Researcher: The target is a DUF2524 domain-containing protein from Bacillaceae, or possibly one domain of it: MATHKSMDECLGRCENTLEYAQQQYEESAKQEHYNTDGYTDALMRLEDSFNELTVMKNSANDQQRDELDRMKIRVQDLQHAMVVRRR

The starting binder is a nanobody, numbered sequentially along the chain rather than by an antibody scheme: EVQLVESGGGLVQPGGSLRLSCAASGRLSSIFEMGWFRQAPGKGRELVASIFSLAGSTYYPDSVEGRFTISRDNAKRMVYLQMNSLRAEDTAVYYCAAGSKRTLSTDADYWGQGTQVTVSS

Modelled complex:
């Protein structure tokens, strides 16, 4: 069973990554000559966050599992949008 | 600010269907997730469906999976909840909610006023 503290820390790290990646996503839409280094870094961090959430889910109870599943979907939603825009 | 207005609730027999609508207005650009919660008398609010703003990914808890479908129409600024195979335990006030910073929870940033759904023979 994941502890409340380890769960909160995992979700918090993921929320920080999502905030960073969202900023890169929004900046790419505003700028004609956007620098792609931050965009690529954000995509890598999103993938790392997804993997971390997958690992945490393995030890989660039913309520924790629902929170982790929703966060995983949030990460994938942003990843998909970023991949589509990159093209 | 974001304003949410629900409609479509009513009385329906078990096994029946209803479609709820949520009209969203205001500054929607910061909204990451919209969804539907329900609250039965004497109980807390529980999430029954959500949809994410960028790619439209959806989430459902087990209690409604296969029976409820969330969808959206961005041009009309509408989110819908199609409820099929309704049961007495689905009786509740249904709320539309929107979140701007984190996964949708009972601490969501914006709420509608609610629409009553009653499933009774």

What is the site like?

Modeller: It is helical and highly charged. The target's acidic residues include D8, E15, E19, E26, E67 and D77, alongside basic R70 and R74 and hydrophobic L11, Y25, I73 and L78. All the structures and outcomes here are computed, and none is a laboratory measurement. Each variant is compared with the baseline, the best design up to that point.

Researcher: What does F52L do, in the binder's CDR2?

Modeller: F52 has no assignable partner, because the starting design has no reliable placement on the target. The predicted effect is negative, so the baseline stays. The leucine variant has no reliable placement either, and contacts cannot explain the drop.

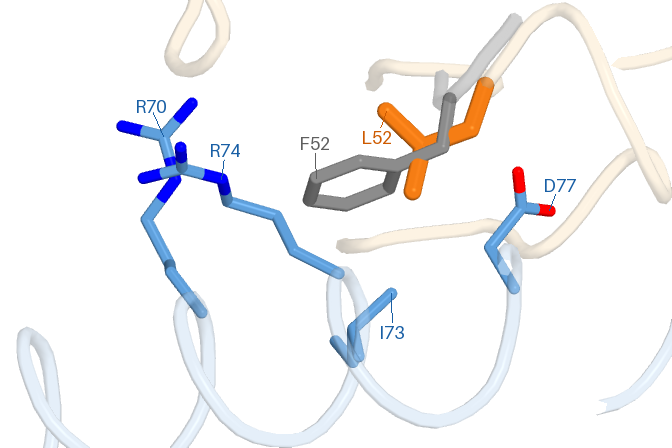
F52L beside target R70, I73, R74 and D77, with the old side chain in gray, the new one in orange and target residues in blue. Only one of the repeated predictions is pictured each time, with dashes for its possible hydrogen bonds; only those that persist from model to model count as bonds in the text.

Researcher: And T103R, in CDR3?

Modeller: What T103 touches is likewise unknown. The variant is about as likely to bind as the baseline, by the model, and is not kept. A long, positive side chain here leaves the docking uncertain.

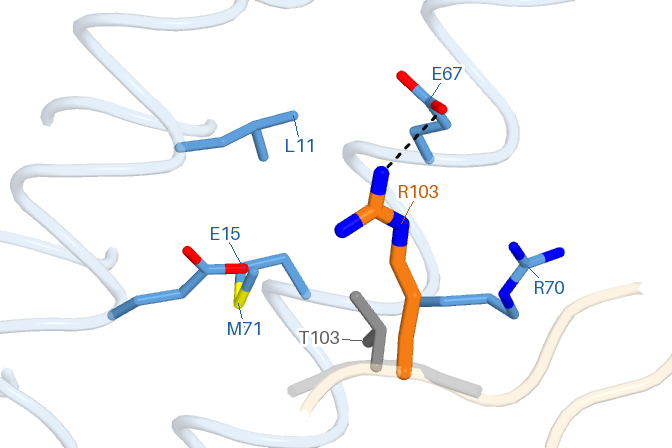
T103R with target L11, E15, E67, R70 and M71.

Researcher: What about T106S, further along that loop?

Modeller: T106 has no established contact. The predicted effect is neutral, and threonine stays. Serine keeps the hydroxyl and sheds a methyl group, with no clear binding mode emerging.

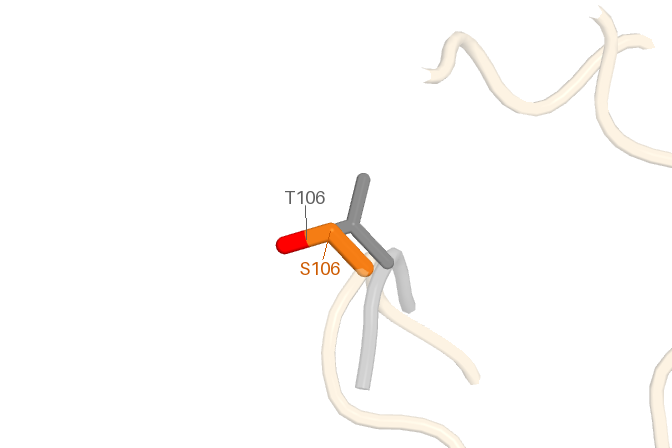
T106S, with no target residue near enough to be drawn.

Researcher: How does F32N fare in CDR1?

Modeller: The ring of F32 cannot yet be tied to any target residue. Predicted binding is essentially unchanged, so the mutation is dropped. With a small polar amide in its place, the orientation is still unresolved.

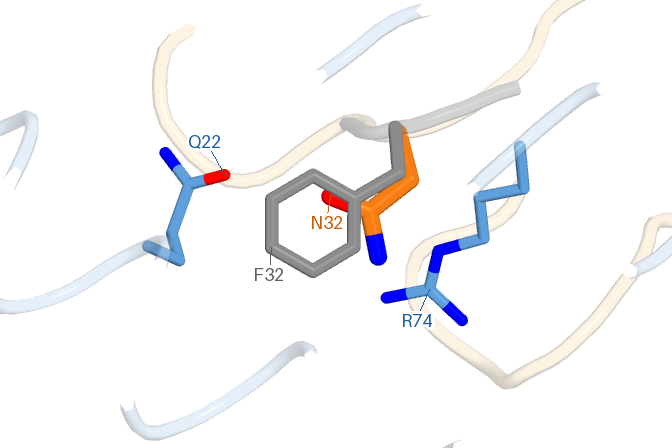
F32N near target Q22 and R74.

Researcher: L104E puts an acid into CDR3. What follows?

Modeller: L104 has no known partner at this stage. The mutation is predicted neither to stabilize nor to destabilize the complex, and leucine remains. Without a dependable pose, there is no telling what the new charge faces.

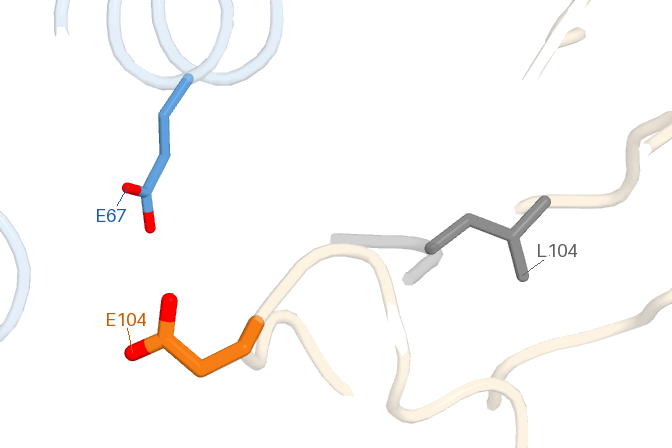
L104E near target E67, with the old binder laid onto the new pose.

Researcher: R102A takes a charge out of the same loop.

Modeller: R102's contacts are also undefined. The predicted effect is again neutral, and the baseline is still the starting design. The variant finds no settled position, so this says little about the arginine's value in a docked binder.

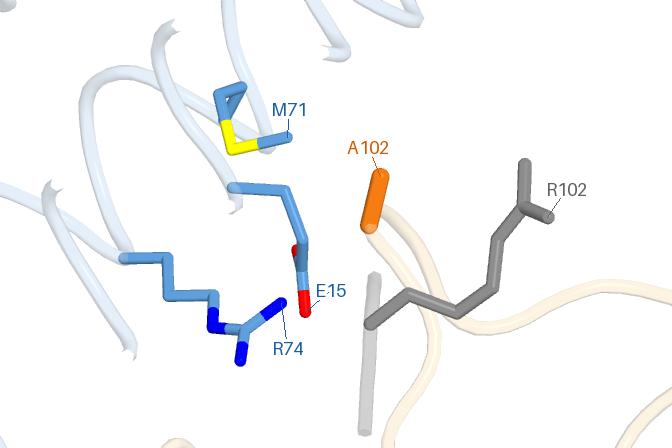
R102A with target E15, M71 and R74.

Researcher: What happens with L54F, in CDR2?

Modeller: L54 has no identifiable contact beforehand. The mutation is predicted to boost binding greatly, and it becomes the baseline. The nanobody now takes a well-defined pose, with F54 lying against the target's Q22, Y25, D77 and L78 and its backbone hydrogen bonding to D77. Leucine is hydrophobic too, so shape probably matters: a broad, flat ring may cover this patch between helices well enough to anchor the loop.

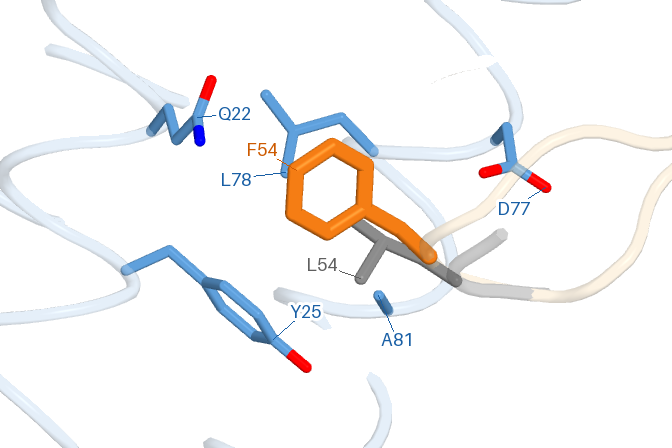
L54F among target Q22, Y25, D77, L78 and A81.

Researcher: And Y59Q on that baseline?

Modeller: Y59, in CDR2, rests against the target's R70 and I73. The variant is far less likely to bind, by the model, and is set aside. The defined pose disappears. A flexible amide presumably cannot replace the flat surface that tyrosine offers to isoleucine and the long arginine side chain.

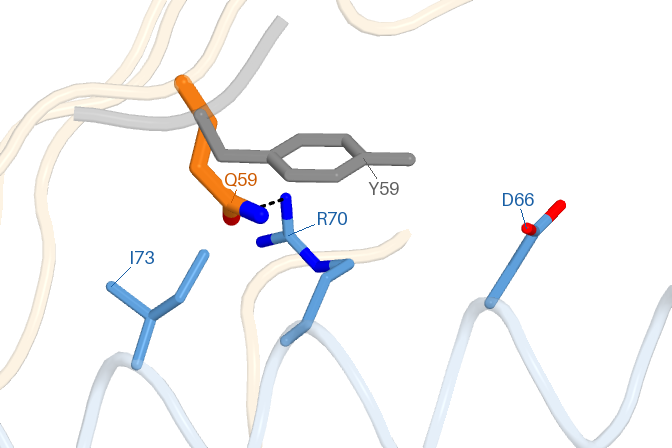
Y59Q with target D66, R70 and I73.

Researcher: What does A55P do in the same loop?

Modeller: A55 sits against the target's D77 and hydrogen bonds to it through the backbone. Proline is predicted to destabilize the complex severely, so alanine stays. No trustworthy pose remains. Proline lacks a backbone NH to donate to a carboxylate and also restricts the loop's shape, and either could account for the loss.

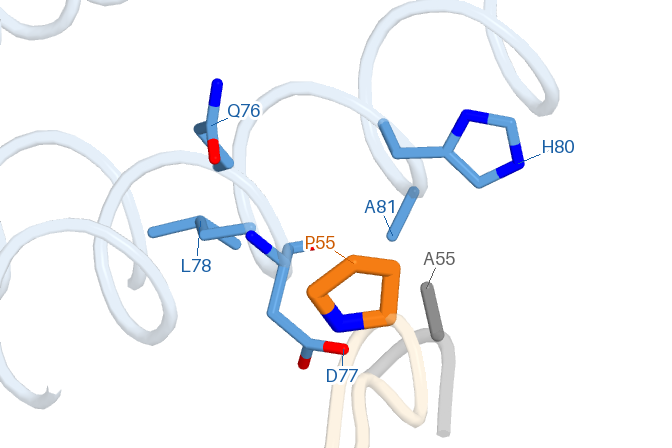
A55P laid onto the earlier design's pose, with target Q76, D77, L78, H80 and A81.

Researcher: Back in CDR3, what about L104R?

Modeller: L104 now makes a backbone hydrogen bond to the target's R70. The predicted effect is positive, and R104 joins the baseline. The arginine forms a salt bridge with the target's D8. The earlier hydrogen bond goes, as do the contacts of binder F32 and K101 with target R74 and of binder T103 with target R70. That suggests the loop shifts, and that reaching an acidic partner outweighs what is given up.

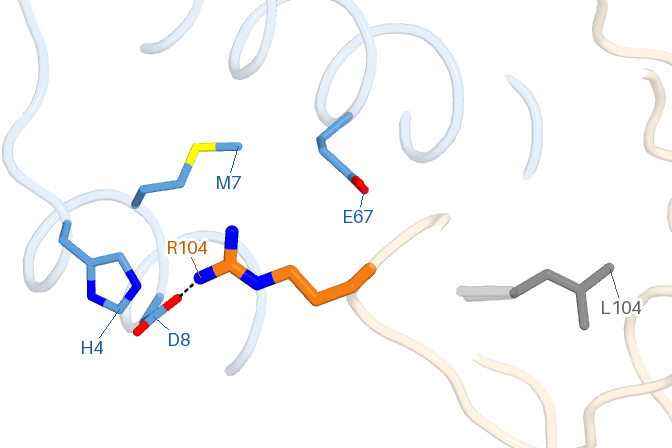
L104R with target H4, M7, D8 and E67, the old binder laid onto the new pose.

Researcher: Suppose R104Q and S105Q come together.

Modeller: R104 pairs with the target's D8, while S105 hydrogen bonds to the target's E67 through both backbone and side chain. The pair is predicted to diminish binding, and neither is kept. Q104 only grazes the target's E15, and Q105 has no lasting contact. Elsewhere, binder F32 and L47 gain contact with target R74 and R70 respectively, while binder A55 leaves target H80. Losing the hold on the acidic residues is a plausible cause, but the two mutations cannot be weighed separately.

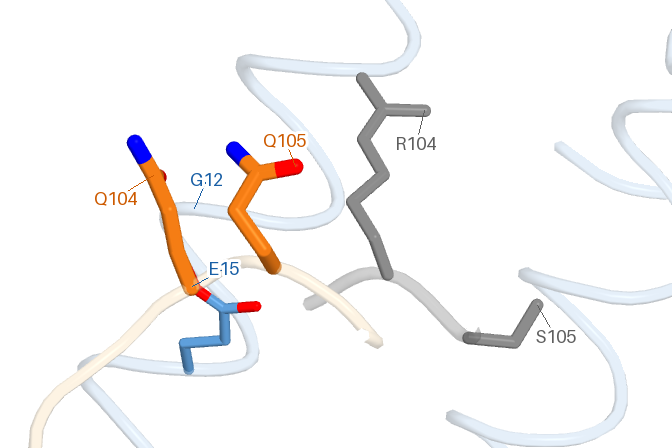
R104Q and S105Q with target G12 and E15, the old binder laid onto the new pose.

Researcher: And R104N by itself?

Modeller: This again replaces the arginine that bridges to the target's D8. The variant is less likely to bind, by the model, so R104 stays. N104 touches the target's L11 but forms no salt bridge. Since leucine also does less well than arginine, this position seems to benefit from reach combined with positive charge.

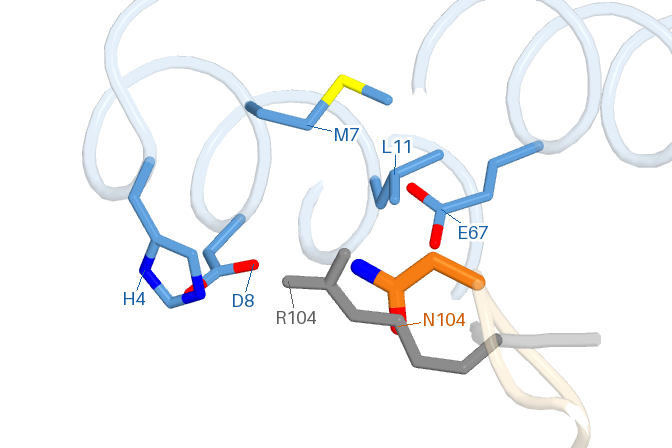
R104N with target H4, M7, D8, L11 and E67.

Researcher: What does S105N do alone?

Modeller: S105 has its backbone and side-chain hydrogen bonds to the target's E67. Asparagine is predicted to stabilize the complex substantially, and it is carried forward. N105 nestles against the target's E67 and R70, although the serine's hydrogen bonds no longer appear. A compact amide may fit well between those opposite charges, but the contacts do not fully explain so large a gain.

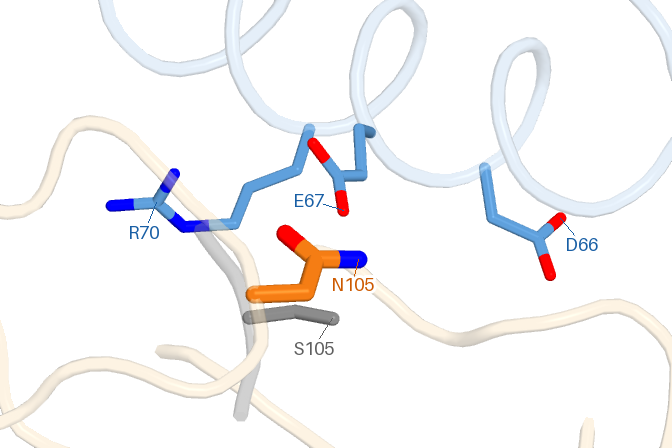
S105N beside target D66, E67 and R70.

Researcher: How does F52L behave on this baseline?

Modeller: Here F52 lies across the target's I73, R74 and D77. The predicted effect is strongly negative, and phenylalanine is retained. With leucine, the nanobody no longer docks convincingly. The direction matches the earlier result, and now there is a likely reason: a smaller, branched side chain cannot cover that stretch of helix as the ring does.

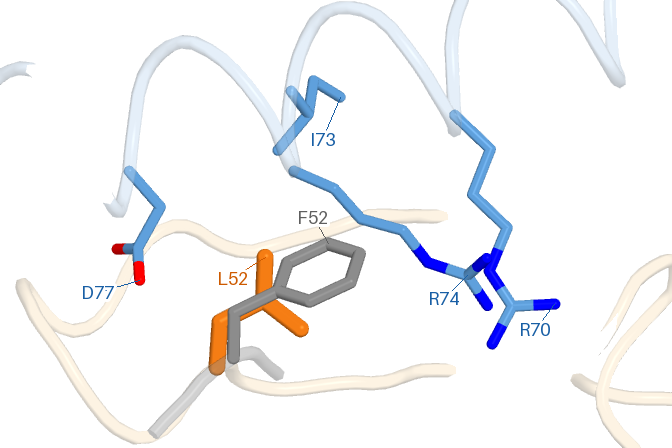
F52L with target R70, I73, R74 and D77.

Researcher: What about F32R in CDR1 together with S57L in CDR2?

Modeller: F32 now touches the target's Q22. S57 sits against the target's D77, hydrogen bonding to it by side chain and backbone. Together the mutations are predicted to boost binding, and both enter the baseline. R32 forms a salt bridge with the target's E26. L57 gives up the hydroxyl's bond but keeps the backbone one, and spreads over the target's I73, Q76 and D77. Binder T103 also gains a hydrogen bond to target E15. Charge pairing and wider packing could each help, and neither mutation is isolated.

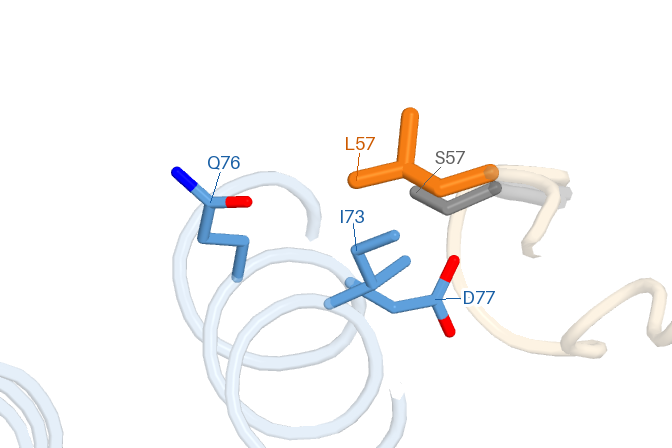
S57L with target I73, Q76 and D77.

Researcher: And F52H?

Modeller: F52 still covers the target's I73, R74 and D77. Histidine makes the design much less likely to bind, by the model, and is not adopted. The pose becomes uncertain. Histidine is aromatic but smaller and more polar, so, taken with leucine, it suggests this spot needs both a full-sized ring and a nonpolar face.

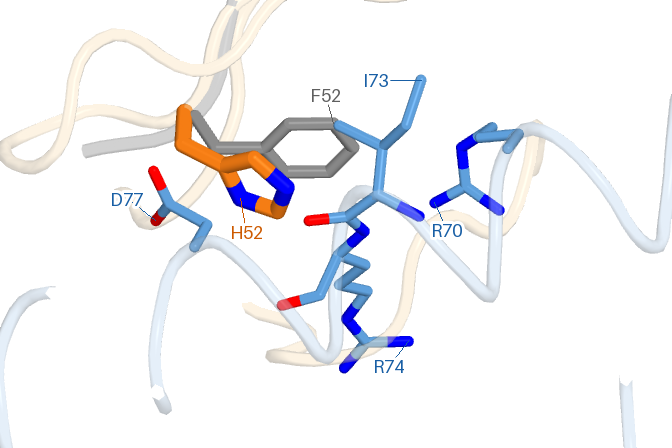
F52H laid onto the earlier design's pose, with target R70, I73, R74 and D77.

Researcher: What is the effect of G56R, in CDR2?

Modeller: G56 hydrogen bonds to the target's D77 through its backbone. The mutation is predicted to diminish binding sharply, so glycine stays. No clear pose survives. An arginine near an aspartate can look attractive, but the turn may need backbone angles that glycine adopts most easily, or may have no room for a side chain.

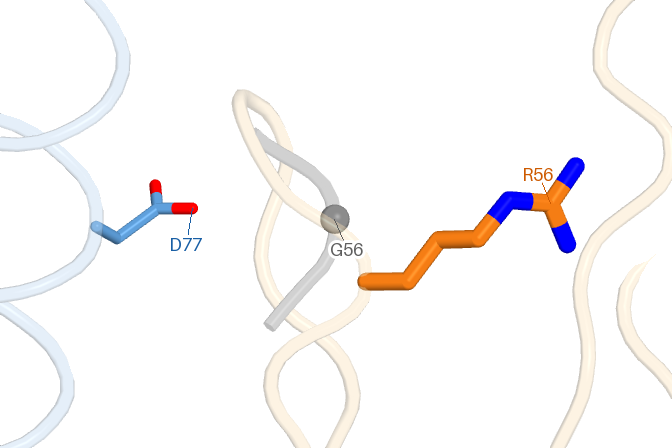
G56R beside target D77.

Researcher: And F52Y combined with L57R?

Modeller: F52 contacts the target's I73, R74 and D77. L57 contacts the target's I73, Q76 and D77, with a backbone hydrogen bond to D77. The pair is predicted to destabilize the complex markedly, and the baseline stands. Y52 and R57 keep those same contacts, so the local picture does not explain the drop. Further off, binder Y59 loses target D69, and binder R102 loses its packing and backbone bond with target R70. Binder R32 gains a hydrogen bond to target Q22, and binder L47 meets target R70. Extra polarity near the target's I73 might disturb the fit, but the cost cannot be assigned to either mutation.

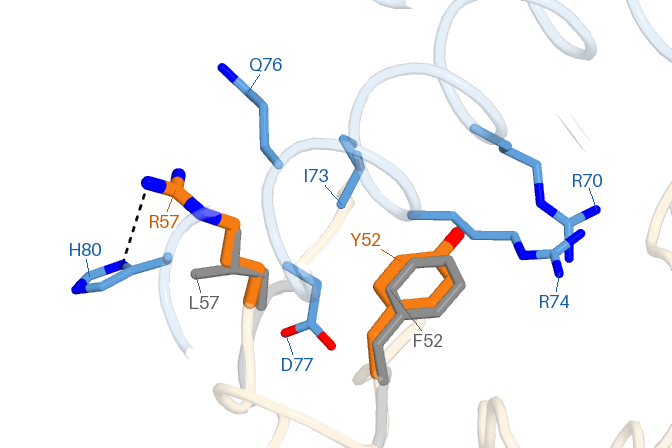
F52Y and L57R with target R70, I73, R74, Q76, D77 and H80.

Researcher: Which design comes out best overall?

Modeller: The one carrying F32R, L54F, S57L, L104R and S105N. It has a confidently modelled interface and is far more likely to bind than the starting design, by the model. Its sequence is: EVQLVESGGGLVQPGGSLRLSCAASGRLSSIREMGWFRQAPGKGRELVASIFSFAGLTYYPDSVEGRFTISRDNAKRMVYLQMNSLRAEDTAVYYCAAGSKRTRNTDADYWGQGTQVTVSS

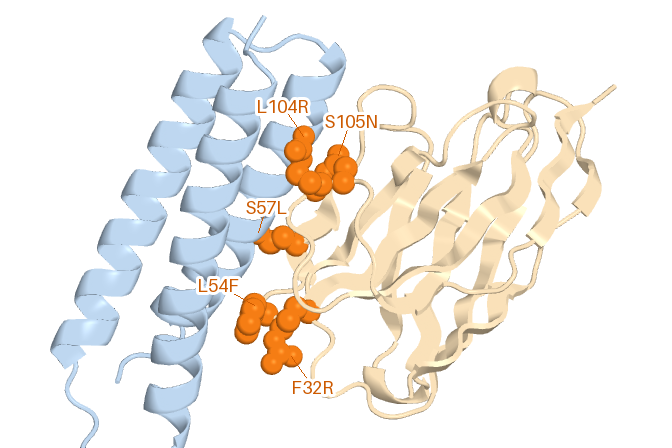
The whole final complex, with the target in pale blue, the binder in pale orange and side chains that differ from the start as orange spheres.

Researcher: So what does this target want from a binder?

Modeller: The predictions favor a CDR2 that holds the target's D77 with the backbone of residues 54 to 57, flanked by aromatic rings. Binder F54 covers target Q22, Y25 and L78, binder F52 covers target I73 and R74, and binder Y59 lies on target D69, R70 and I73. The turn is best left with alanine at 55 and glycine at 56. Leucine suits 57, though its support comes only from a paired mutation.

Around that core, they favor complementary charges. In the final model, binder R104 bridges to target D8 and E67, binder K101 to target E19, binder R32 to target E26, and binder E33 to target R70. Of these, only R104 has its benefit isolated. A compact amide is favored at 105, where asparagine now hydrogen bonds to target E67 and R70. The binder's R102 backbone holds target R70 and R74, and its T103 meets target L11 and E15.

The predictions argue against smaller side chains at 52, glutamine at 59, proline at 55, arginine at 56, neutral replacements for R104, and F52Y combined with L57R. Even on this acid-rich target, positive charge seems to pay where it can reach a carboxylate without disturbing the CDR2 turn and its aromatic packing.